A lysine stands on a strand of the target, a DUF3127 domain-containing protein from Sphingobacterium, offering a positive tip for pairing and a long hydrocarbon stem for packing. An 88-residue helical minibinder is modelled across it. The structures described here, and every gain, loss or tie, are computational estimates rather than measurements.

Target: MATTTLKGIVKDVLPVETYNDGTGRKQTIVLFIPGYVDQWSGEKKGADEEWGVDIFNDNIEKHSLNNNCIDKKAEVEVYLKGKAYDKKDGSGRAFLIGASLKTIKLLESAGTAFKESATGDDGDLPF

Starting binder: GGDDDLSYEEMLEEFKEMTKEAFDRLDEFREVVKNSKKLDEDDKDEIIDDMDWYMMLFSRAGPDIFTLKPKIDIFTDVLEEYEEILNN

The two are predicted to dock like this:
């Protein structure tokens, strides 16, 4: 199974939801990966990304993530899932892609070390 | 009742019946993987995570019968692969 590491900021820890008539449980964390900002123009040059990373069943308790993780930098190792199928309308193939949590390392708060106010001019934003 | 055959709702119900047995078997198989003496813990975690992803994906399958058939086929293939791993 393919794995990769995503580096970003925990934007959210979503509520546990159920599937399979209530016998399955899933929790999703949202990892925000900011696009780069051109230091000379202040213009955003890369697209921001938000990744939903799923945590299934007993792994929810294993990692025990909660709202205290929000705004922290994280290095998240994910299992990458991929499947393809032929579309019903005959127009080609569709591709299903998913990411599920293998490991997570939470780092110091992301909001204090890299303030966007240093590149934009809101003047006095504290971060 | 639909036009010539089953209505959309009847086709969806047949899909749910067909997948129920596979979901039950996957659930049982998940426990076999957890208790396996052949697999190390990293292999167990990987296989269980893969199974859980497929269970979630197919439990949320929409009412579109044409896209559901390939998903059922994928699910069946994955289950057969895991059974081979555990039995060999």

That lysine is the target's Lys81. The binder's second helix covers it and the nearby Tyr79 and Phe56, while the third reaches toward the target's Tyr85 and Lys88. Changes are always in the binder, and the partners named for them belong to the target.

The first design carries Phe23→Leu + Glu46→Ala + Met55→Asn. Phe23 rests on Asn20, Glu46 lies against Met1 and Tyr79 and hydrogen-bonds to the Met1 backbone, and Met55 grazes Tyr19 and Asn20. Predicted affinity goes up, making this the current lead. Leu23 only brushes Asn20 and Ala46 keeps the packing without the bond, while Asn55 hydrogen-bonds to Asn20. That amide pairing may help offset the losses, which include binder Lys34's salt bridge to Asp58.

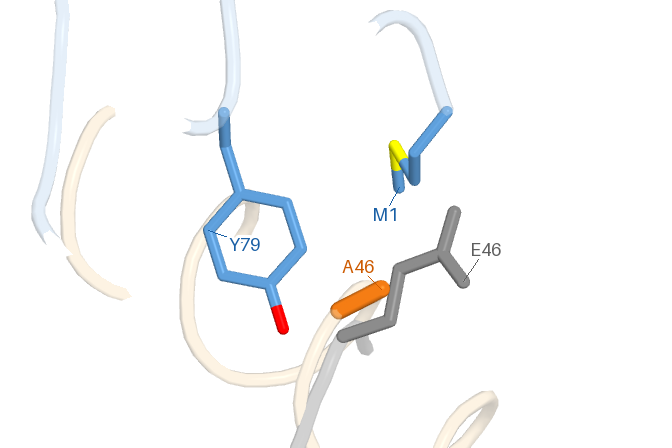
Glu46→Ala beside Met1 and Tyr79, with the old side chain gray, the new one orange and target residues blue. The close-ups each come from a single predicted structure, whose polar contacts are dashed; the discussion ignores those that don't recur across predictions.

Next comes Arg30→Leu + Ile47→Ser + Arg60→Phe. Arg30 and Ile47 skim Asn57 and Met1, respectively; Arg60 forms a salt bridge with Glu17 and leans on Tyr19, close to the like-charged Lys26. After these changes, the binder is predicted to hold on far more loosely than the current lead does. It cannot be placed reliably on the target. Losing the Glu17 pairing is a plausible cause.

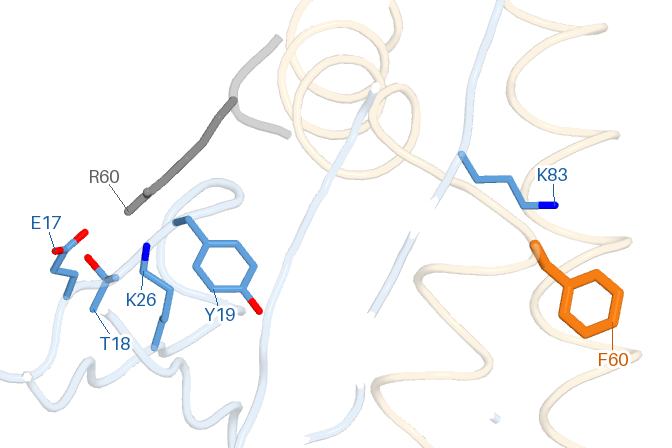
Arg60→Phe, laid onto the earlier design's pose, near Glu17, Tyr19 and Lys26.

In Trp53→Tyr + Thr67→Phe, the tryptophan being replaced covers Phe56, Lys81, Leu96 and Gly98, and the threonine touches Tyr85. Modelled binding holds, and the lead is unchanged. Tyr53 gives up Leu96 and Phe67 finds no lasting partner, but binder Leu57 takes over Leu96 and binder Glu81 pairs with Lys83. A smaller aromatic ring appears adequate at 53.

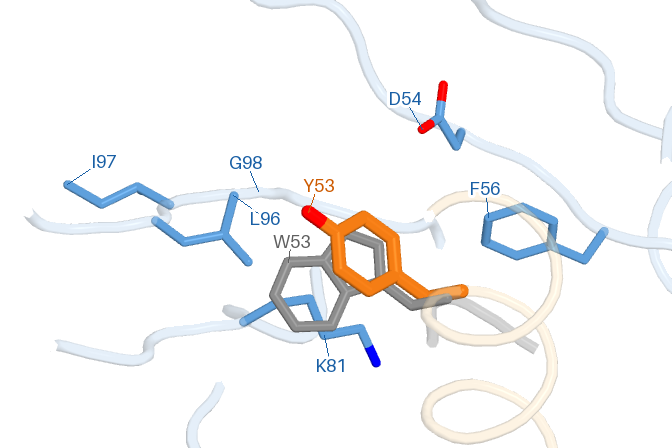
Trp53→Tyr among Phe56, Lys81, Leu96 and Gly98.

Asp49→Tyr + Arg60→Met again alters the Glu17 partner, along with an aspartate that sits against Tyr79, bridges to Lys81 and hydrogen-bonds to Ser100. Evaluated computationally, the pair hurts binding badly. No dependable arrangement of the complex emerges. Both replacements are neutral, so the loss of charge pairing at separate parts of the site may be responsible.

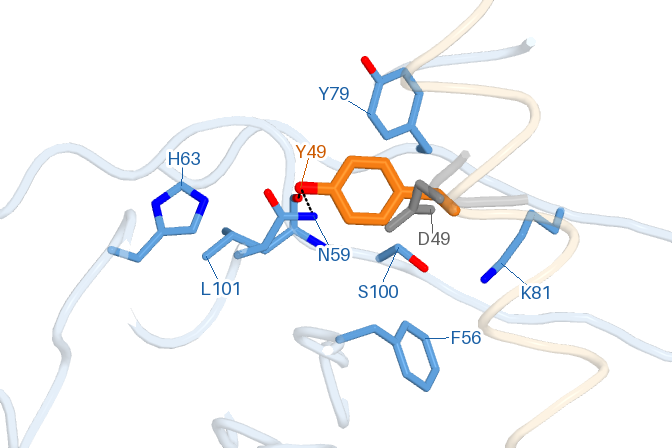
Asp49→Tyr near Tyr79, Lys81 and Ser100.

Another design combines Ala46→Leu + Arg60→Ile + Lys71→Arg. Ala46 meets Met1 and Tyr79, Arg60 holds Glu17, and Lys71 lies along Tyr85 and Leu96. Given these changes, the binder is expected to bind the target worse. Leu46 reaches no new partner, Ile60 loses steady contact, and Arg71 merely grazes Leu96. The missing salt bridge is again a suspect, though the loss of Tyr85 packing could also count.

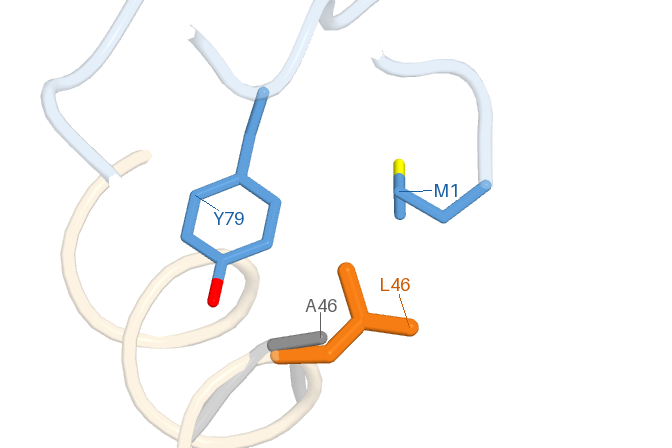
Ala46→Leu beside Met1 and Tyr79.

With Met56→Val + Ser59→Thr + Tyr82→Thr, the starting points are a methionine spanning Tyr19, Lys26 and Phe56, a serine against Asn20, and a tyrosine just within reach of Met1. Computed binding strength seems far lower than for the current lead. The binder's position becomes uncertain. Valine may be too short to replace methionine, and side chains branched next to the backbone, like valine and threonine, tend to suit helices less well.

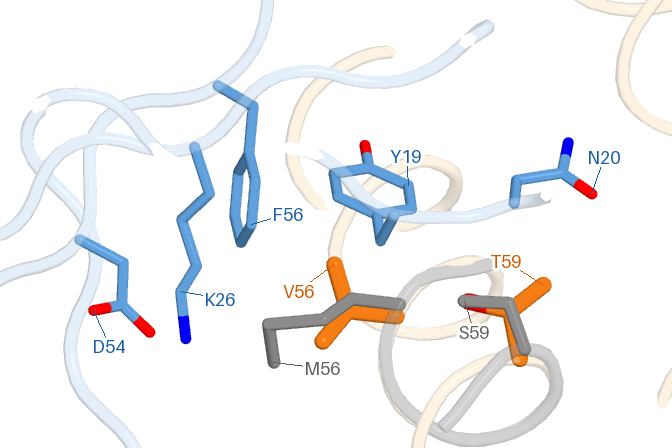
Met56→Val and Ser59→Thr near Tyr19, Asn20, Lys26 and Phe56.

Asp49→Ala + Pro70→Ile + Lys71→Arg revisits the aspartate linked to Lys81 and Ser100, together with the proline and lysine resting on Tyr85. Predicted affinity goes down. Ala49 retains only Tyr79, Ile70 stays on Tyr85, and Arg71 has no persistent contact. A methyl group cannot replace a carboxylate's polar bonds, which may explain part of the decline, but Arg71 also recurs from an earlier unfavorable design.

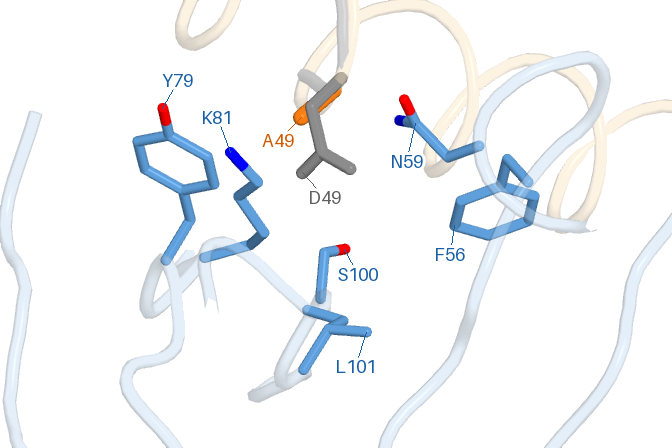
Asp49→Ala near Tyr79, Lys81 and Ser100.

Asp49→Gln + Trp53→Thr changes both the aspartate paired with Lys81 and the ring lying over its stem and Phe56. In the model, the binder then holds on more loosely than the current lead does. Gln49 keeps Tyr79 and Ser100 and adds a hydrogen bond to the Leu101 backbone, but lacks the salt bridge. Thr53 no longer reaches Leu96 or Gly98. The added bond apparently cannot make up for lost charge and coverage.

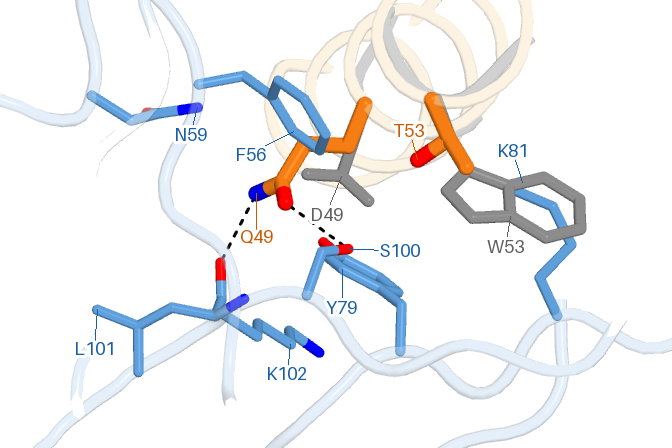
Asp49→Gln and Trp53→Thr near Phe56, Lys81, Ser100 and Leu101.

Trp53→Phe + Lys69→Met alters the same ring and a lysine that just grazes Lys88. Predicted binding improves, and this design becomes the current lead. Phe53 keeps all of tryptophan's partners, Met69 settles against Lys88, and binder Glu81 bridges to Lys83. Phenylalanine seems sufficient to cover the patch, while methionine may help by removing a positive charge beside another; the two effects are not separated.

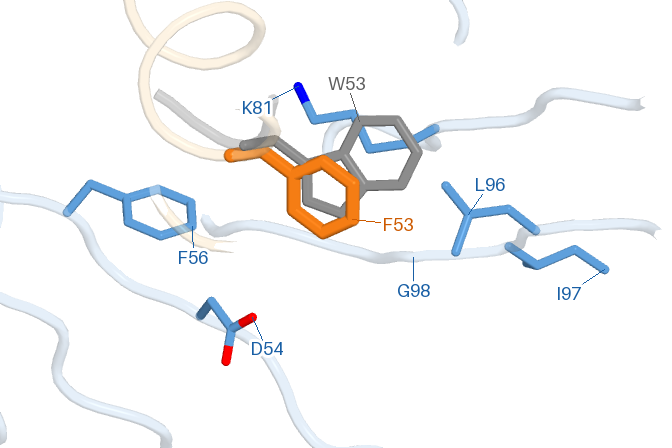
Trp53→Phe among Phe56, Lys81, Leu96 and Gly98.

Ala22→Leu + Phe58→Met concerns residues with no regular target contact. On computed evaluation the pair helps binding, and both changes are carried forward. Neither new side chain engages the target, but binder Leu23 now rests on Asn20, and Ser59 meets Tyr19 and hydrogen-bonds to Asn20, while binder Glu81 loses Lys83. A shift in the binder's own helix packing is possible, though the contacts do not establish it.

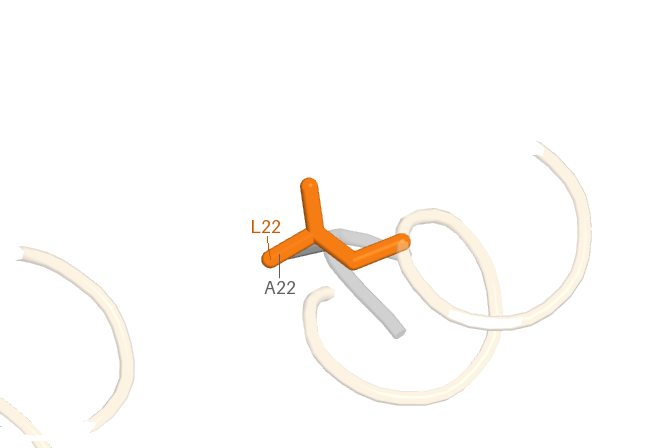
Ala22→Leu, with no target residue close enough to be drawn.

In Asp50→Tyr + Leu57→Ile, the aspartate touches Met1 and forms a salt bridge with Lys81, and the leucine lies on Leu96. With this pair, the binder is expected to bind far worse. Tyr50 contacts Met1 and Lys81 but offers no charge. Ile57 keeps Leu96, which binder Phe53 loses. Trading a carboxylate for a bulky ring beside Lys81 is the likelier cause.

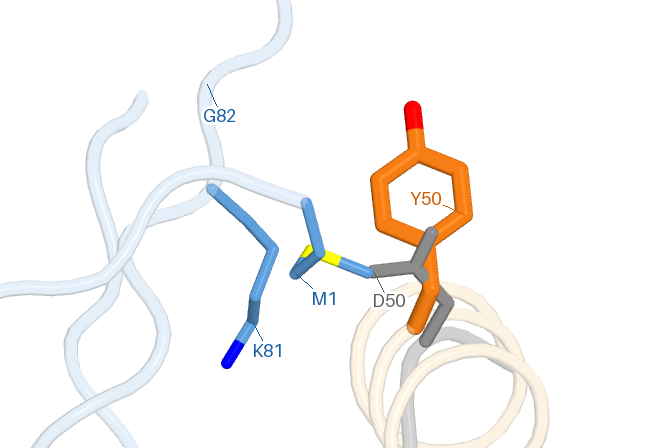
Asp50→Tyr beside Met1 and Lys81.

Ile47→Trp + Leu57→Ile + Pro70→Asp involves residues that brush Met1, rest on Leu96 and touch Tyr85, respectively. Modelled binding strength seems higher than for the current lead, which this design replaces. Trp47 and Ile57 keep their predecessors' contacts. Asp70 extends from Tyr85 to Lys87 and Lys88, hydrogen-bonding to the Lys88 backbone, and binder Asp73 also reaches Lys88. An acid plausibly suits this lysine-rich loop. Ile57's presence here also points toward Tyr50 as the previous design's problem.

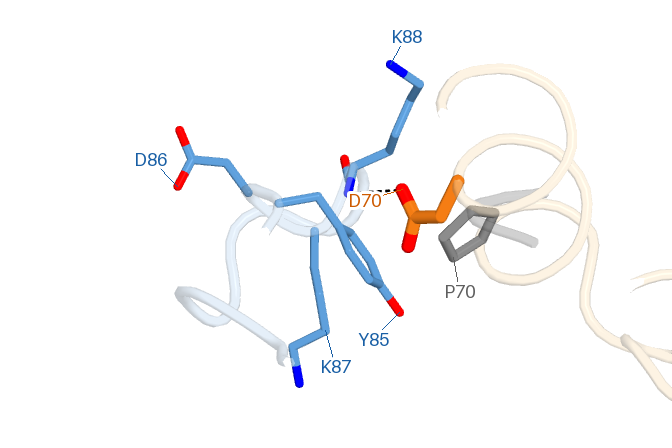
Pro70→Asp beside Tyr85, Lys87 and Lys88.

The next design is Arg30→Thr + Ala46→Ile + Val78→Gln. Arg30 skims Asn57, Ala46 sits against Met1 and Tyr79, and Val78 leans on Lys83. Predicted affinity goes down. Thr30 falls out of contact, Gln78 exchanges packing for a hydrogen bond to Lys83, and Ile46 gains no partner, while binder Asp50 loses Met1. As with leucine earlier, extra bulk at 46 may be unhelpful.

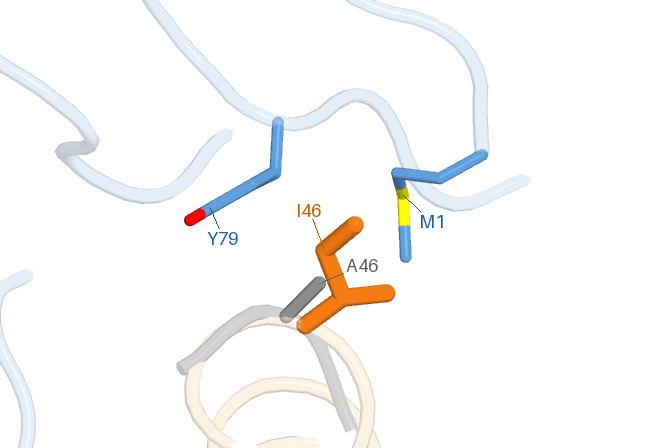
Ala46→Ile beside Met1 and Tyr79.

Phe66→Tyr + Asp77→Glu + Asn88→Gln changes a ring lying against Lys88 and Asp89, plus two residues without steady partners. The binder is then predicted to hold on more loosely than the current lead does. Tyr66 keeps the same neighbors and the others remain unengaged, so the contacts leave the decline unexplained.

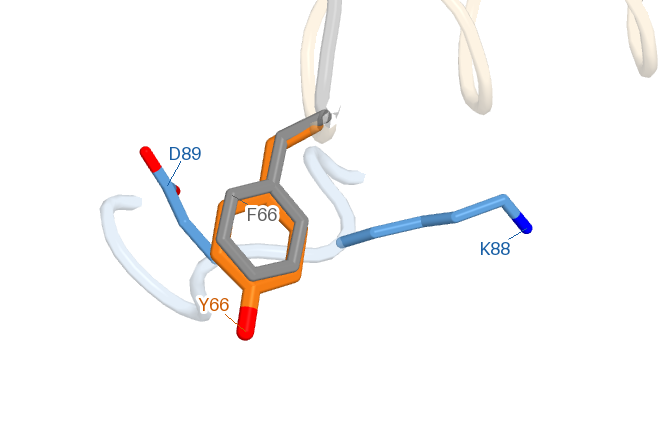
Phe66→Tyr beside Lys88 and Asp89.

Gly62→Glu + Phe66→Tyr + Glu84→Arg repeats that ring change with two other residues that lack lasting target contact. Computed binding worsens sharply. Tyr66 again touches Lys88 and Asp89, but binder Arg60 loses its bridge to Glu17, Leu23 leaves Asn20, and Asn55 leaves Tyr19. Glycine can adopt backbone angles that glutamate resists, so changing this loop residue may displace the neighboring helix end.

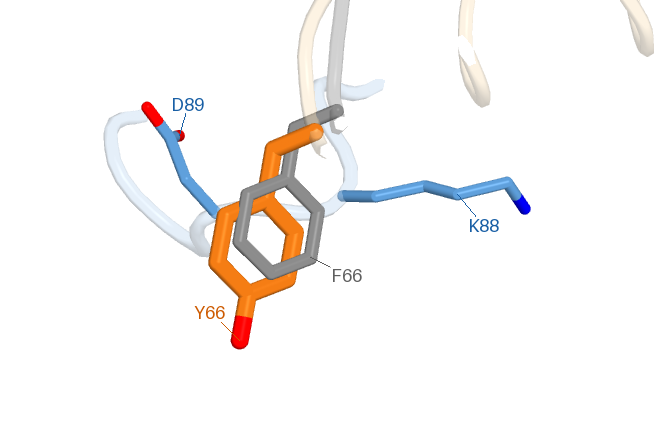
Phe66→Tyr, in this second combination, near Lys88 and Asp89.

Asp49→Ile + Asp50→Ser + Asp52→Leu replaces both aspartates paired with Lys81 and another that rests on Phe56 and hydrogen-bonds to Asn57. The computed evaluation finds that this hurts binding severely. The model yields no trustworthy placement, plausibly because the second helix loses the acidic cluster that positions it.

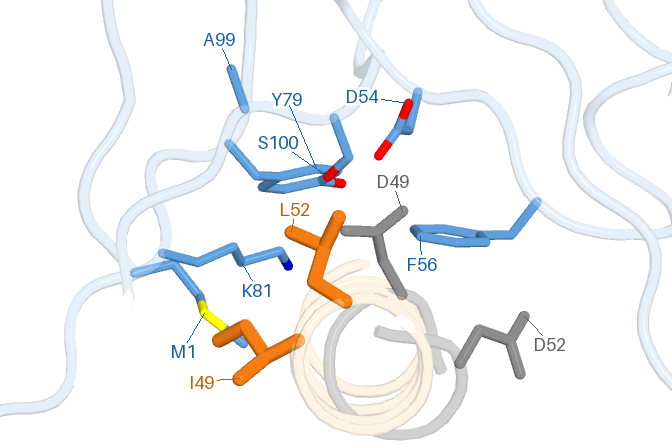
Asp49→Ile and Asp52→Leu, laid onto the earlier design's pose, near Phe56, Tyr79, Lys81 and Ser100.

The best design overall is the one completed by Ile47→Trp + Leu57→Ile + Pro70→Asp, which also retains Leu22, Leu23, Ala46, Phe53, Asn55, Met58 and Met69. It is predicted to bind far better than the starting binder, with a confidently modelled interface.

Final binder: GGDDDLSYEEMLEEFKEMTKELLDRLDEFREVVKNSKKLDEDDKDAWIDDMDFYNMIMSRAGPDIFTLMDKIDIFTDVLEEYEEILNN

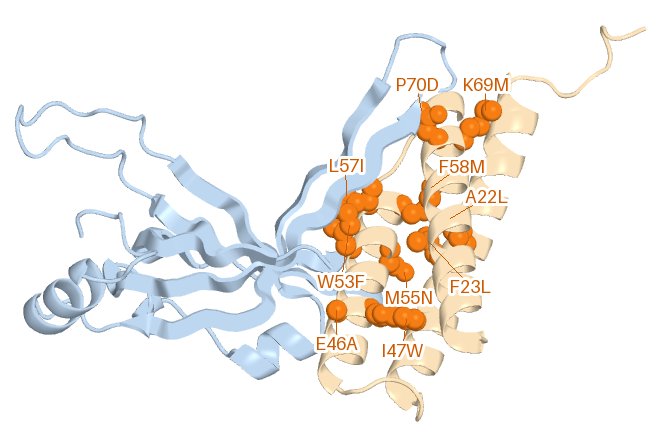
The whole final complex, with the target pale blue, the binder pale orange and side chains that differ from the start as orange spheres.

The predictions favor a binder that answers this target's charges while covering its exposed hydrophobic surface. On the second helix, that means aspartates at 49 and 50 for Lys81, Asp52 for Asn57, and Arg60 for Glu17. Between them, the predictions favor an aromatic ring at 53, with phenylalanine in the best design, a long flexible Met56 reaching Tyr19 and Phe56, and an amide at 55 for Asn20. Position 46 appears best kept small. On the third helix, Phe66, Met69 and Asp70 suit the target's Lys88 loop, with Lys71 beside Tyr85.

The changes to avoid, by these predictions, are neutral replacements at 49, 50 or 60, short branched side chains at 53 or 56, and possibly tyrosine at 66, arginine at 71 or loss of Gly62. Because every design combines changes, each single-position preference remains an inference.